# A nanobody interface with a DUF3368 protein

The target is a DUF3368 domain-containing protein from the archaeal order Methanosarcinales, and the sequence may cover just one domain. The site is a mostly helical surface that mixes hydrophobic and charged side chains. The binder is a 118-residue nanobody (VHH), numbered sequentially along its chain.

Target sequence: MIISDSSTLILLTKSDLIEKFLSNLTLTIPETVYDETVRKGIENGKLDAYLIEKIVRDGKIQVKQSKTDSLKKIQGFFNIHCGESDAIALCMDYNAEYLLCDDKKAINTCRVLGIRFVTAIDILLAMSIKGTISNDEANTALDHLDEFGWYNIELIRKIRGEIND

Starting nanobody: QVQLQESGGGLVQAGGSLRLSCAASGSLRIIRDEGWYRQAPGKEREFVAAIYYDGDTDYADSVKGRFTISRDNAKNTVYLQMNSLKPEDTAVYYCAVIQLARLPFEYWGQGTQVTVSS

Co-folded model of the target and the binder:
Amino acid sequence: MIISDSSTLILLTKSDLIEKFLSNLTLTIPETVYDETVRKGIENGKLDAYLIEKIVRDGKIQVKQSKTDSLKKIQGFFNIHCGESDAIALCMDYNAEYLLCDDKKAINTCRVLGIRFVTAIDILLAMSIKGTISNDEANTALDHLDEFGWYNIELIRKIRGEIND
Amino acid sequence: QVQLQESGGGLVQAGGSLRLSCAASGSLRIIRDEGWYRQAPGKEREFVAAIYYDGDTDYADSVKGRFTISRDNAKNTVYLQMNSLKPEDTAVYYCAVIQLARLPFEYWGQGTQVTVSS
Repeated sequence: MIISDSSTLILLTKSDLIEKFLSNLTLTIPETVYDETVRKGIENGKLDAYLIEKIVRDGKIQVKQSKTDSLKKIQGFFNIHCGESDAIALCMDYNAEYLLCDDKKAINTCRVLGIRFVTAIDILLAMSIKGTISNDEANTALDHLDEFGWYNIELIRKIRGEIND
Repeated sequence: QVQLQESGGGLVQAGGSLRLSCAASGSLRIIRDEGWYRQAPGKEREFVAAIYYDGDTDYADSVKGRFTISRDNAKNTVYLQMNSLKPEDTAVYYCAVIQLARLPFEYWGQGTQVTVSS
């Protein structure tokens, strides 16, 4: 099972990677991530929210609820937002293969708990290396990640070198 | 293809200091993060400290304020400065490197023993 928090789900959607990423796999999100990215996004007129909603209706994203005990443990020991707490708790409930996560505080929690995490820029570069996306598609996605993410300029430059190599 | 070599471990008195080094060699791609983990006898391996590509750092609560992770990019070497050492810091310390794009692709060192005596 592969689980995502809001941060990576939004970045993959804004970079136009989400549909190709999900072509051969199913993603799982907690109800709080669905609320943050779909319900609140639609209320605010966000185009990303309508795409994520469609992907959920198509069955490529499943929505699940974490157990109360797991959520309480995570929130009791770590200072992270509700959506990230729920995603991590869901990882523990289902013994997830990895968590899609770009939030630094949530990533620190993953390290302490031994949860594997994957970022949007990891996914971009992996898809480029596999040839799932063209070099032009990868460079366009990288421009979007640079615009909407908080990635270091030196990292962006190195990733672009890998794509075009 | 990648080799990690830890050094700087040893025996030290409580309250003392040690500096661990992890030198990386071989064909590294883009490193997402580098870190230190430790394993005491009869316990699971635990996170100690990490440094991201952008220089941001993370620490386990048990070592915050006492341990400092740093990186020398010219030497491909990561350091762990351990101050105010306690007997509970006694463990084998492992260096780890995580590369981008080959998930989850981790390289681990052989480990270096740190022993803190009372």

In the starting complex, CDR1 reaches the target's Phe117, Asp122 and Glu162, CDR2 faces its Lys104, Arg111 and Leu155, and CDR3 lies across its Val118, Leu125 and Ile159. Nothing here has been measured: all structures and effects on binding are computational predictions. Each design is built on, and compared with, the best design so far.

## The CDR3 loop

For binding to the target, L100G with A101G is predicted to be very harmful. The binder's Leu100 originally rests against the target's Asp122 and Ile159, and Ala101 against Leu125 and Ala126. With both side chains gone, no reliable binding pose emerges. Lost hydrophobic contact and a floppier loop are plausible causes, though this design cannot separate the two substitutions.

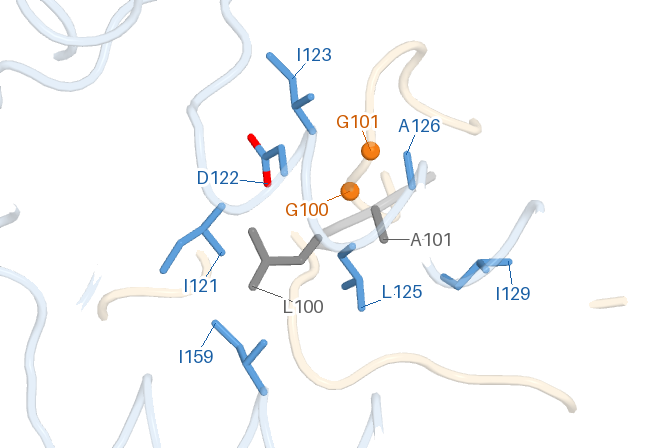
L100G and A101G near the target's Asp122, Leu125, Ala126 and Ile159, with old side chains gray, new ones orange and target residues blue. Here and below, any dashes link polar atoms that lie close in one sampled model; the text goes by what most predictions agree on, which may be fewer bonds.

The F105T variant is predicted to leave this binder less able to bind the target. Neither residue keeps a steady hold on the target, so the effect is probably indirect, perhaps through the shape of CDR3. The binder's Ala101 loses touch with the target's Leu125, while its Tyr37 gains a hydrogen bond to Arg111.

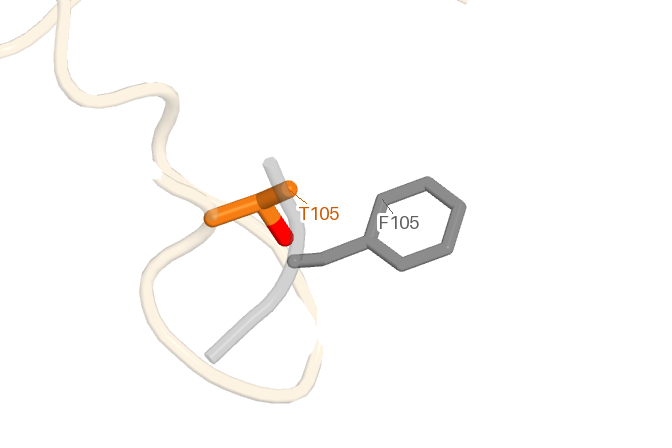
F105T, with no target residue near enough to be drawn.

## CDR2 and CDR1 at the charged patches

After Y53F, the binder is expected to show a large loss in affinity relative to the best design so far. Its Tyr53 in CDR2 sits against the target's Leu155, and with phenylalanine the complex cannot be modelled with confidence. Only a hydroxyl is removed, and that group has no hydrogen bond to the target in the starting pose, so the contacts do not explain the drop.

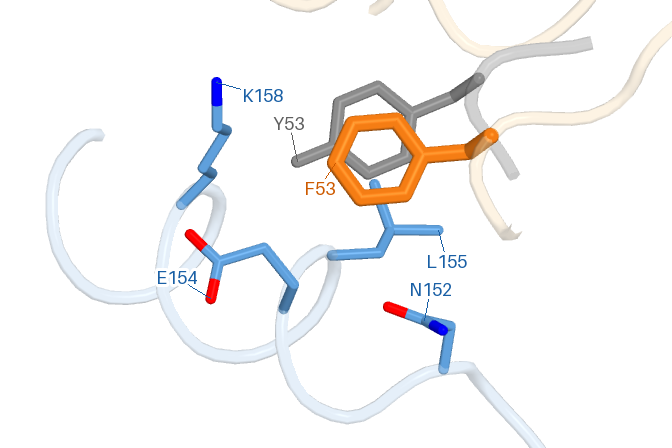
Y53F beside the target's Asn152, Glu154, Leu155 and Lys158.

D54K with D56V is computed to be strongly unfavorable for binding. Both CDR2 aspartates form salt bridges with the target's Lys104, and Asp54 also touches Asn152. The variant finds no dependable pose. It removes both negative charges and brings a positive one toward the lysine, which likely turns attraction into repulsion.

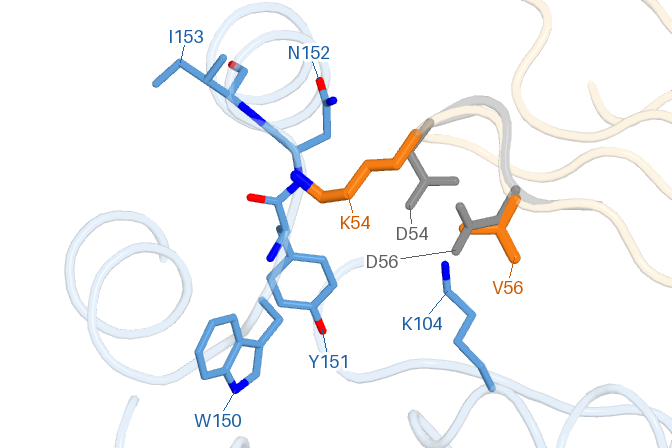
D54K and D56V, overlaid on the earlier pose, near the target's Lys104 and Asn152.

For R29Y in CDR1, the predicted effect on binding is highly unfavorable. The binder's Arg29 pairs with the target's Glu162, and with tyrosine the binder's placement becomes uncertain. A neutral ring cannot form that salt bridge, which suggests that the charge pair helps secure CDR1.

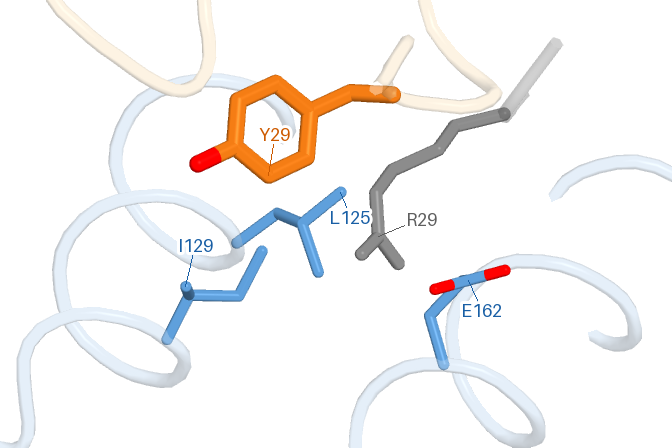
R29Y near the target's Leu125, Ile129 and Glu162.

For binding to the target, A50Q is modelled as very harmful. The binder's Ala50 in CDR2 lies against the target's Arg111, and glutamine yields no convincing complex. Although an amide can accept a hydrogen bond from arginine, there may be too little room here for the longer side chain.

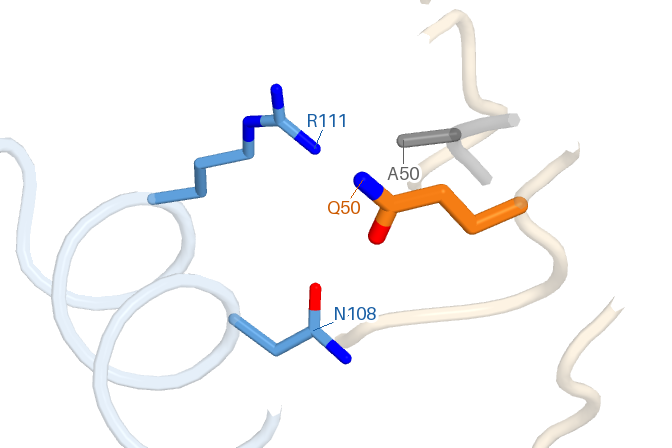
A50Q beside the target's Asn108 and Arg111.

## Around Asp122 and the neighboring loop

The L100M variant is predicted to leave this binder about as able to bind the target as before. In CDR3, methionine keeps the leucine's contacts with the target's Asp122 and Ile159 and also reaches Leu155, while the binder's Arg29 picks up Ile129. Another nonpolar side chain of similar size seems to serve equally well. The substitution is not carried forward.

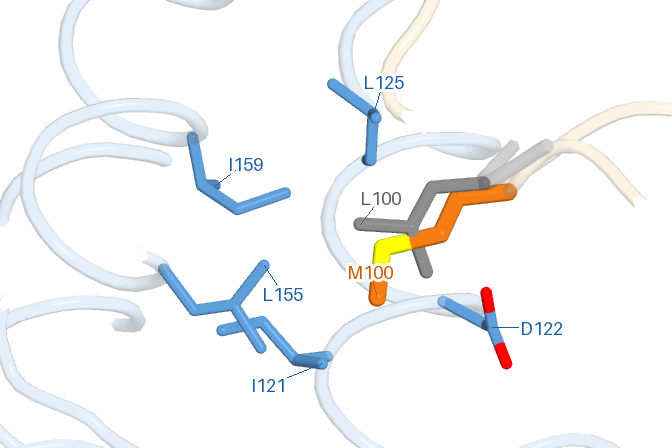
L100M among the target's Ile121, Asp122, Leu125, Leu155 and Ile159.

After E106A, the binder is expected to lose much of its affinity. Its Glu106 in CDR3 only grazes the target's Arg116, yet alanine leaves it without a well-defined pose. Opposite charges attract even without close contact, which may matter here, but so light a touch does not fully account for the result.

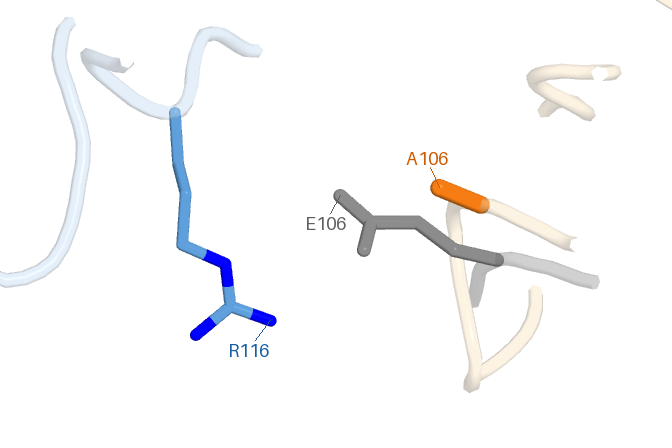
E106A beside the target's Arg116.

D58N is predicted to be favorable for binding. This CDR2 residue touches the target's Asn108 as either an acid or an amide. Nearby, the binder's Tyr52 gives up Ile107 and its hydrogen bond to Arg111 and settles against Phe117, while Asp33 nestles less closely against Arg111. These shifts do not clearly explain the gain. D58N is kept, giving a new best design so far.

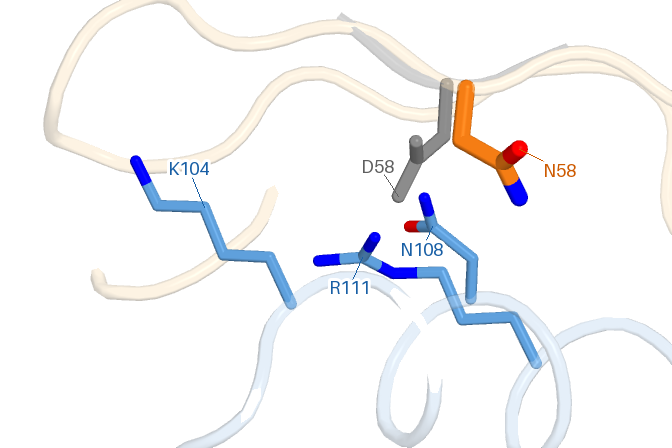
D58N near the target's Lys104, Asn108 and Arg111.

For R32L, the computed effect on binding is severely unfavorable. The binder's Arg32 in CDR1 lies against the target's Phe117, donates a hydrogen bond to that residue's backbone and forms a salt bridge with Asp122. With leucine, no trustworthy pose remains. A nonpolar side chain can supply neither polar interaction, which probably explains the loss.

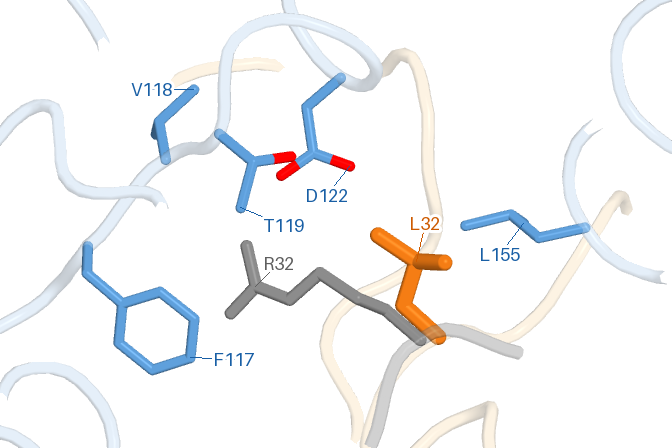
R32L near the target's Phe117, Val118, Thr119 and Asp122.

For binding to the target, L100N is predicted to be very harmful. In the best design so far, Leu100 of CDR3 is tucked among the target's Ile121, Asp122, Leu125 and Ile159. Asparagine is not much smaller, but it is polar, and the binder no longer docks reliably. Together with the methionine result, this points to a need for hydrophobic bulk at position 100.

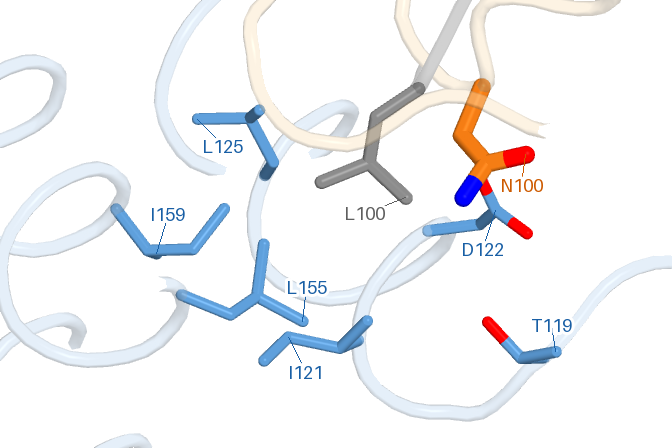
L100N, overlaid on the earlier pose, among the target's Ile121, Asp122, Leu125 and Ile159.

## CDR2 near Lys104 and Leu155

The variant combining Y53H and A101H is expected to leave this binder less able to bind the target. His53 retains the tyrosine's contact with the target's Leu155. In CDR3, Ala101 has a backbone hydrogen bond to Asp122 and fits against Leu125 and Ala126, whereas His101 loses that bond and merely brushes Leu125, Ala126 and Ile129. The binder's Leu100 also lets go of Ile121. Crowding at position 101 is plausible, but either substitution could be responsible.

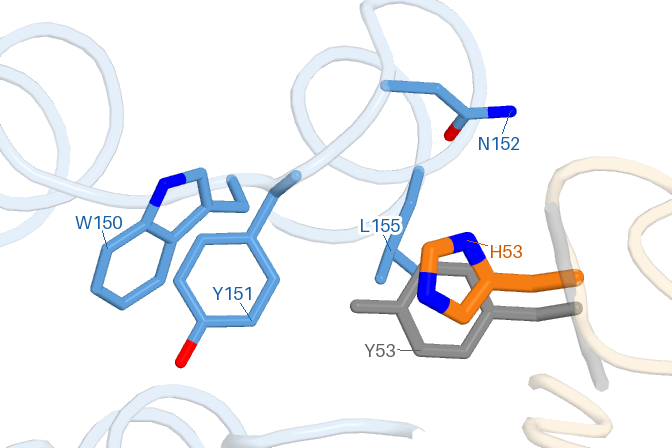
Y53H near the target's Trp150, Tyr151, Asn152 and Leu155.

After D54F, the binder is predicted to show a loss in affinity relative to the best design so far. Its Asp54 salt bridge with the target's Lys104 gives way to phenylalanine contacts with Asn152 and Leu155, and the pose shifts. In CDR1, Arg29 parts from Glu162, and Ile30 trades Lys158 and Ile159 for Leu125. The new aromatic contact apparently does not repay the lost charge pairs.

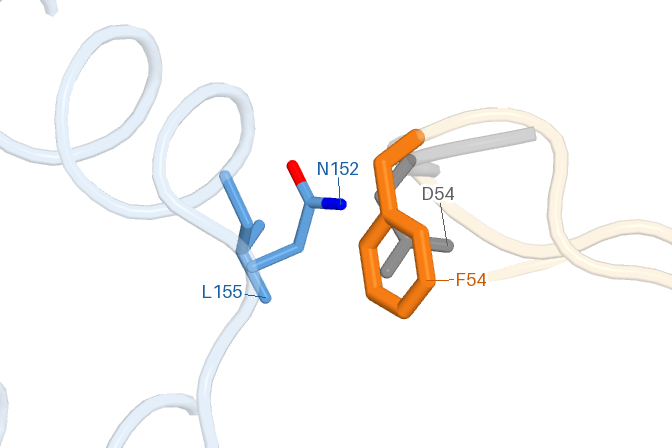
D54F near the target's Asn152 and Leu155, with the earlier binder overlaid on the new pose.

Y53I with N58D is modelled as unfavorable for binding. The binder's residue 53 moves from the target's Leu155 to Lys158, and the restored Asp58 exchanges contact with Asn108 for a salt bridge to Arg111. Meanwhile, Asp54 loses its salt bridge to Lys104, and Tyr52 leaves Lys104 and Phe117 to bond with Arg111 again. Undoing D58N may explain some of the loss, so the cost of isoleucine alone is unknown.

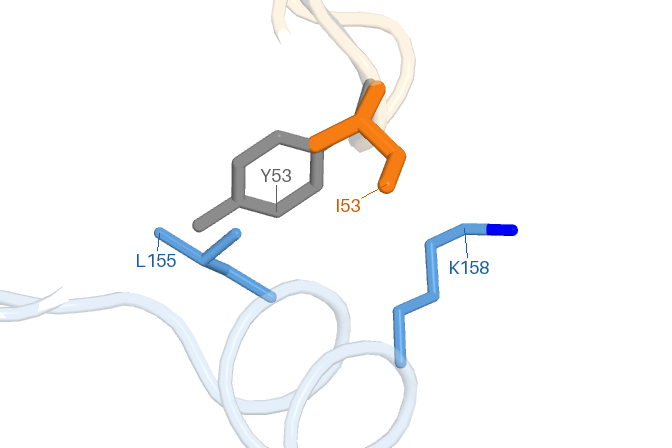
Y53I near the target's Leu155 and Lys158, with the earlier binder overlaid on the new pose.

For Y52D, the predicted effect on binding is favorable. The binder's Tyr52 leans on the target's Lys104 and Phe117, whereas Asp52 forms a salt bridge with Lys104. The neighboring Tyr53 also gains close contact and a hydrogen bond with Lys158. The lysine seems better served by another acidic partner, alongside Asp54 and Asp56, than by a ring. Y52D joins D58N in the best design so far.

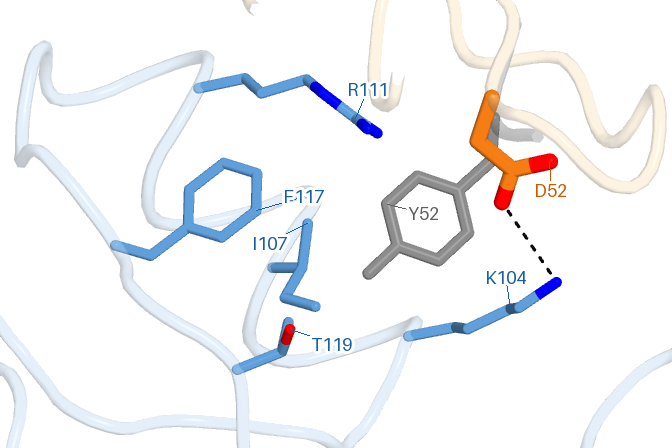
Y52D near the target's Lys104, Ile107, Arg111 and Phe117.

## The CDR3 tip and the Arg111 patch

For binding to the target, A101G with R102F is predicted to be beneficial. The binder's Gly101 keeps the backbone hydrogen bond to the target's Asp122 but gives up alanine's contacts with Leu125 and Ala126. Residue 102 has no lasting target contact as either arginine or phenylalanine. The contacts do not explain the gain, and neither substitution can be credited alone. Both are carried forward. That glycine is tolerated here suggests that losing Leu100 was the main problem in the earlier double-glycine design.

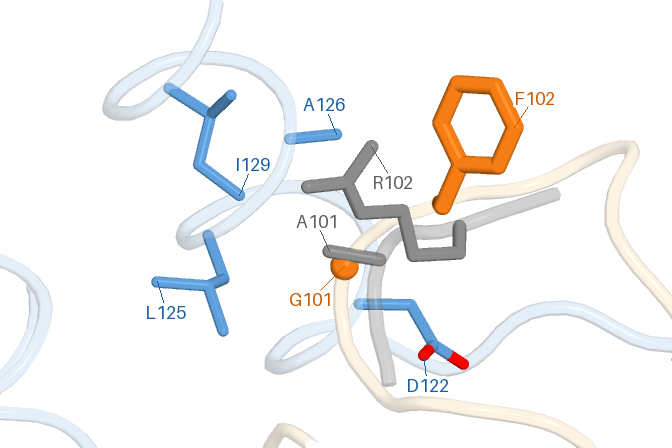
A101G and R102F near the target's Asp122, Leu125, Ala126 and Ile129.

The G101R variant is expected to leave this binder far less able to bind the target. Arginine loses the glycine's backbone hydrogen bond to the target's Asp122 and only skims Asp122, Ala126 and Ile129. The binder's Leu100 comes away from Ile121, and Leu103 from Val118 and Asp122. As with histidine, a bulky residue at 101 probably keeps CDR3 from seating, even with an opposite charge nearby.

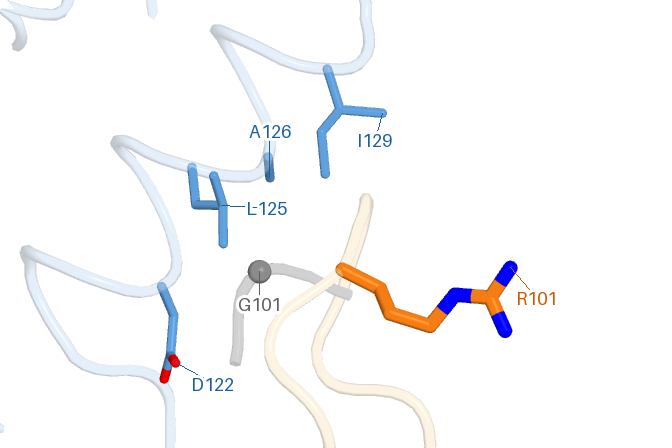
G101R near the target's Asp122, Leu125, Ala126 and Ile129.

After A50D, the binder is predicted to show lower affinity than the best design so far. Its Asp50 keeps alanine's contact with the target's Arg111 and adds a salt bridge, yet this is not enough. As the glutamine result also suggests, a larger polar group may be costly to fit in this spot. The binder's Asp33 already offers the arginine a negative charge. Ala50 stays.

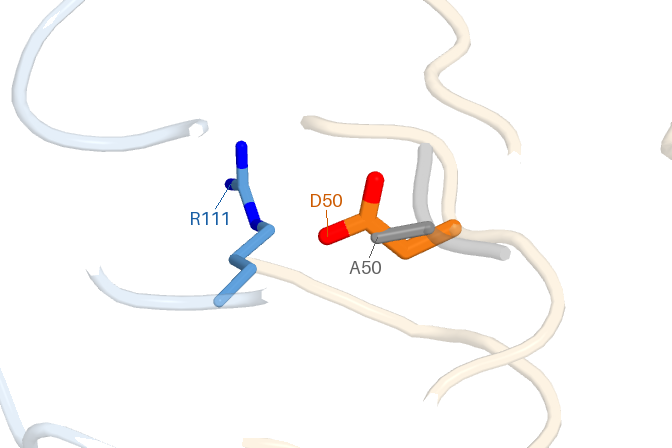
A50D beside the target's Arg111.

## The whole interface

The best design overall carries Y52D, D58N, A101G and R102F. It is predicted to bind far better than the starting nanobody, and its interface is modelled with confidence.

Final nanobody: QVQLQESGGGLVQAGGSLRLSCAASGSLRIIRDEGWYRQAPGKEREFVAAIDYDGDTNYADSVKGRFTISRDNAKNTVYLQMNSLKPEDTAVYYCAVIQLGFLPFEYWGQGTQVTVSS

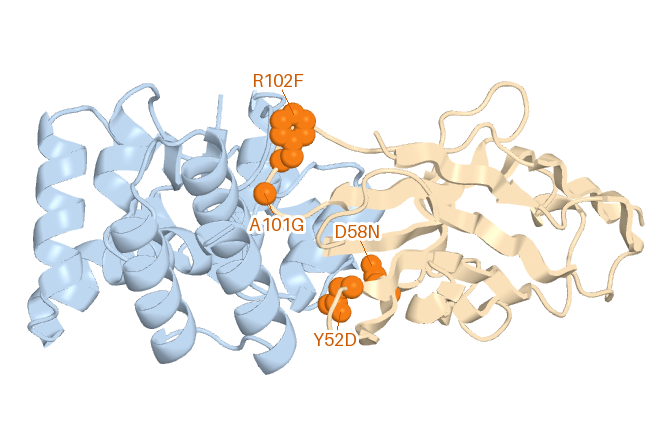
The final complex, with the target pale blue, the binder pale orange and side chains that differ from the start shown as orange spheres.

The predictions favor a binder that matches the target's charges around a hydrophobic anchor. In CDR1, that means arginine at 29 for the target's Glu162, and at 32 for Asp122 and the Phe117 backbone. In CDR2, aspartates at 52, 54 and 56 gather around Lys104, although 56 is never changed alone. In CDR3, Glu106 pairs with Arg116 in the final complex.

The anchor is the binder's position 100, where leucine, or a comparable nonpolar residue such as methionine, covers the patch around the target's Ile159. Position 101 does best when small, with its backbone bonded to Asp122, and glycine there is favored in combination with Phe102. The models also prefer alanine at 50 against Arg111, tyrosine at 53 against Leu155 and Lys158, asparagine at 58 beside Asn108, and phenylalanine over threonine at 105. The binder's Ile30, Asp33, Phe47 and Leu103 contact the target too, but are untested.

The predictions argue against bulk at 101, larger polar residues at 50, a polar residue at 100, and removing the charges that face Lys104, Arg116, Asp122 or Glu162. A new salt bridge is not sufficient reason for a substitution: it accompanies a predicted gain at position 52 and a predicted loss at position 50.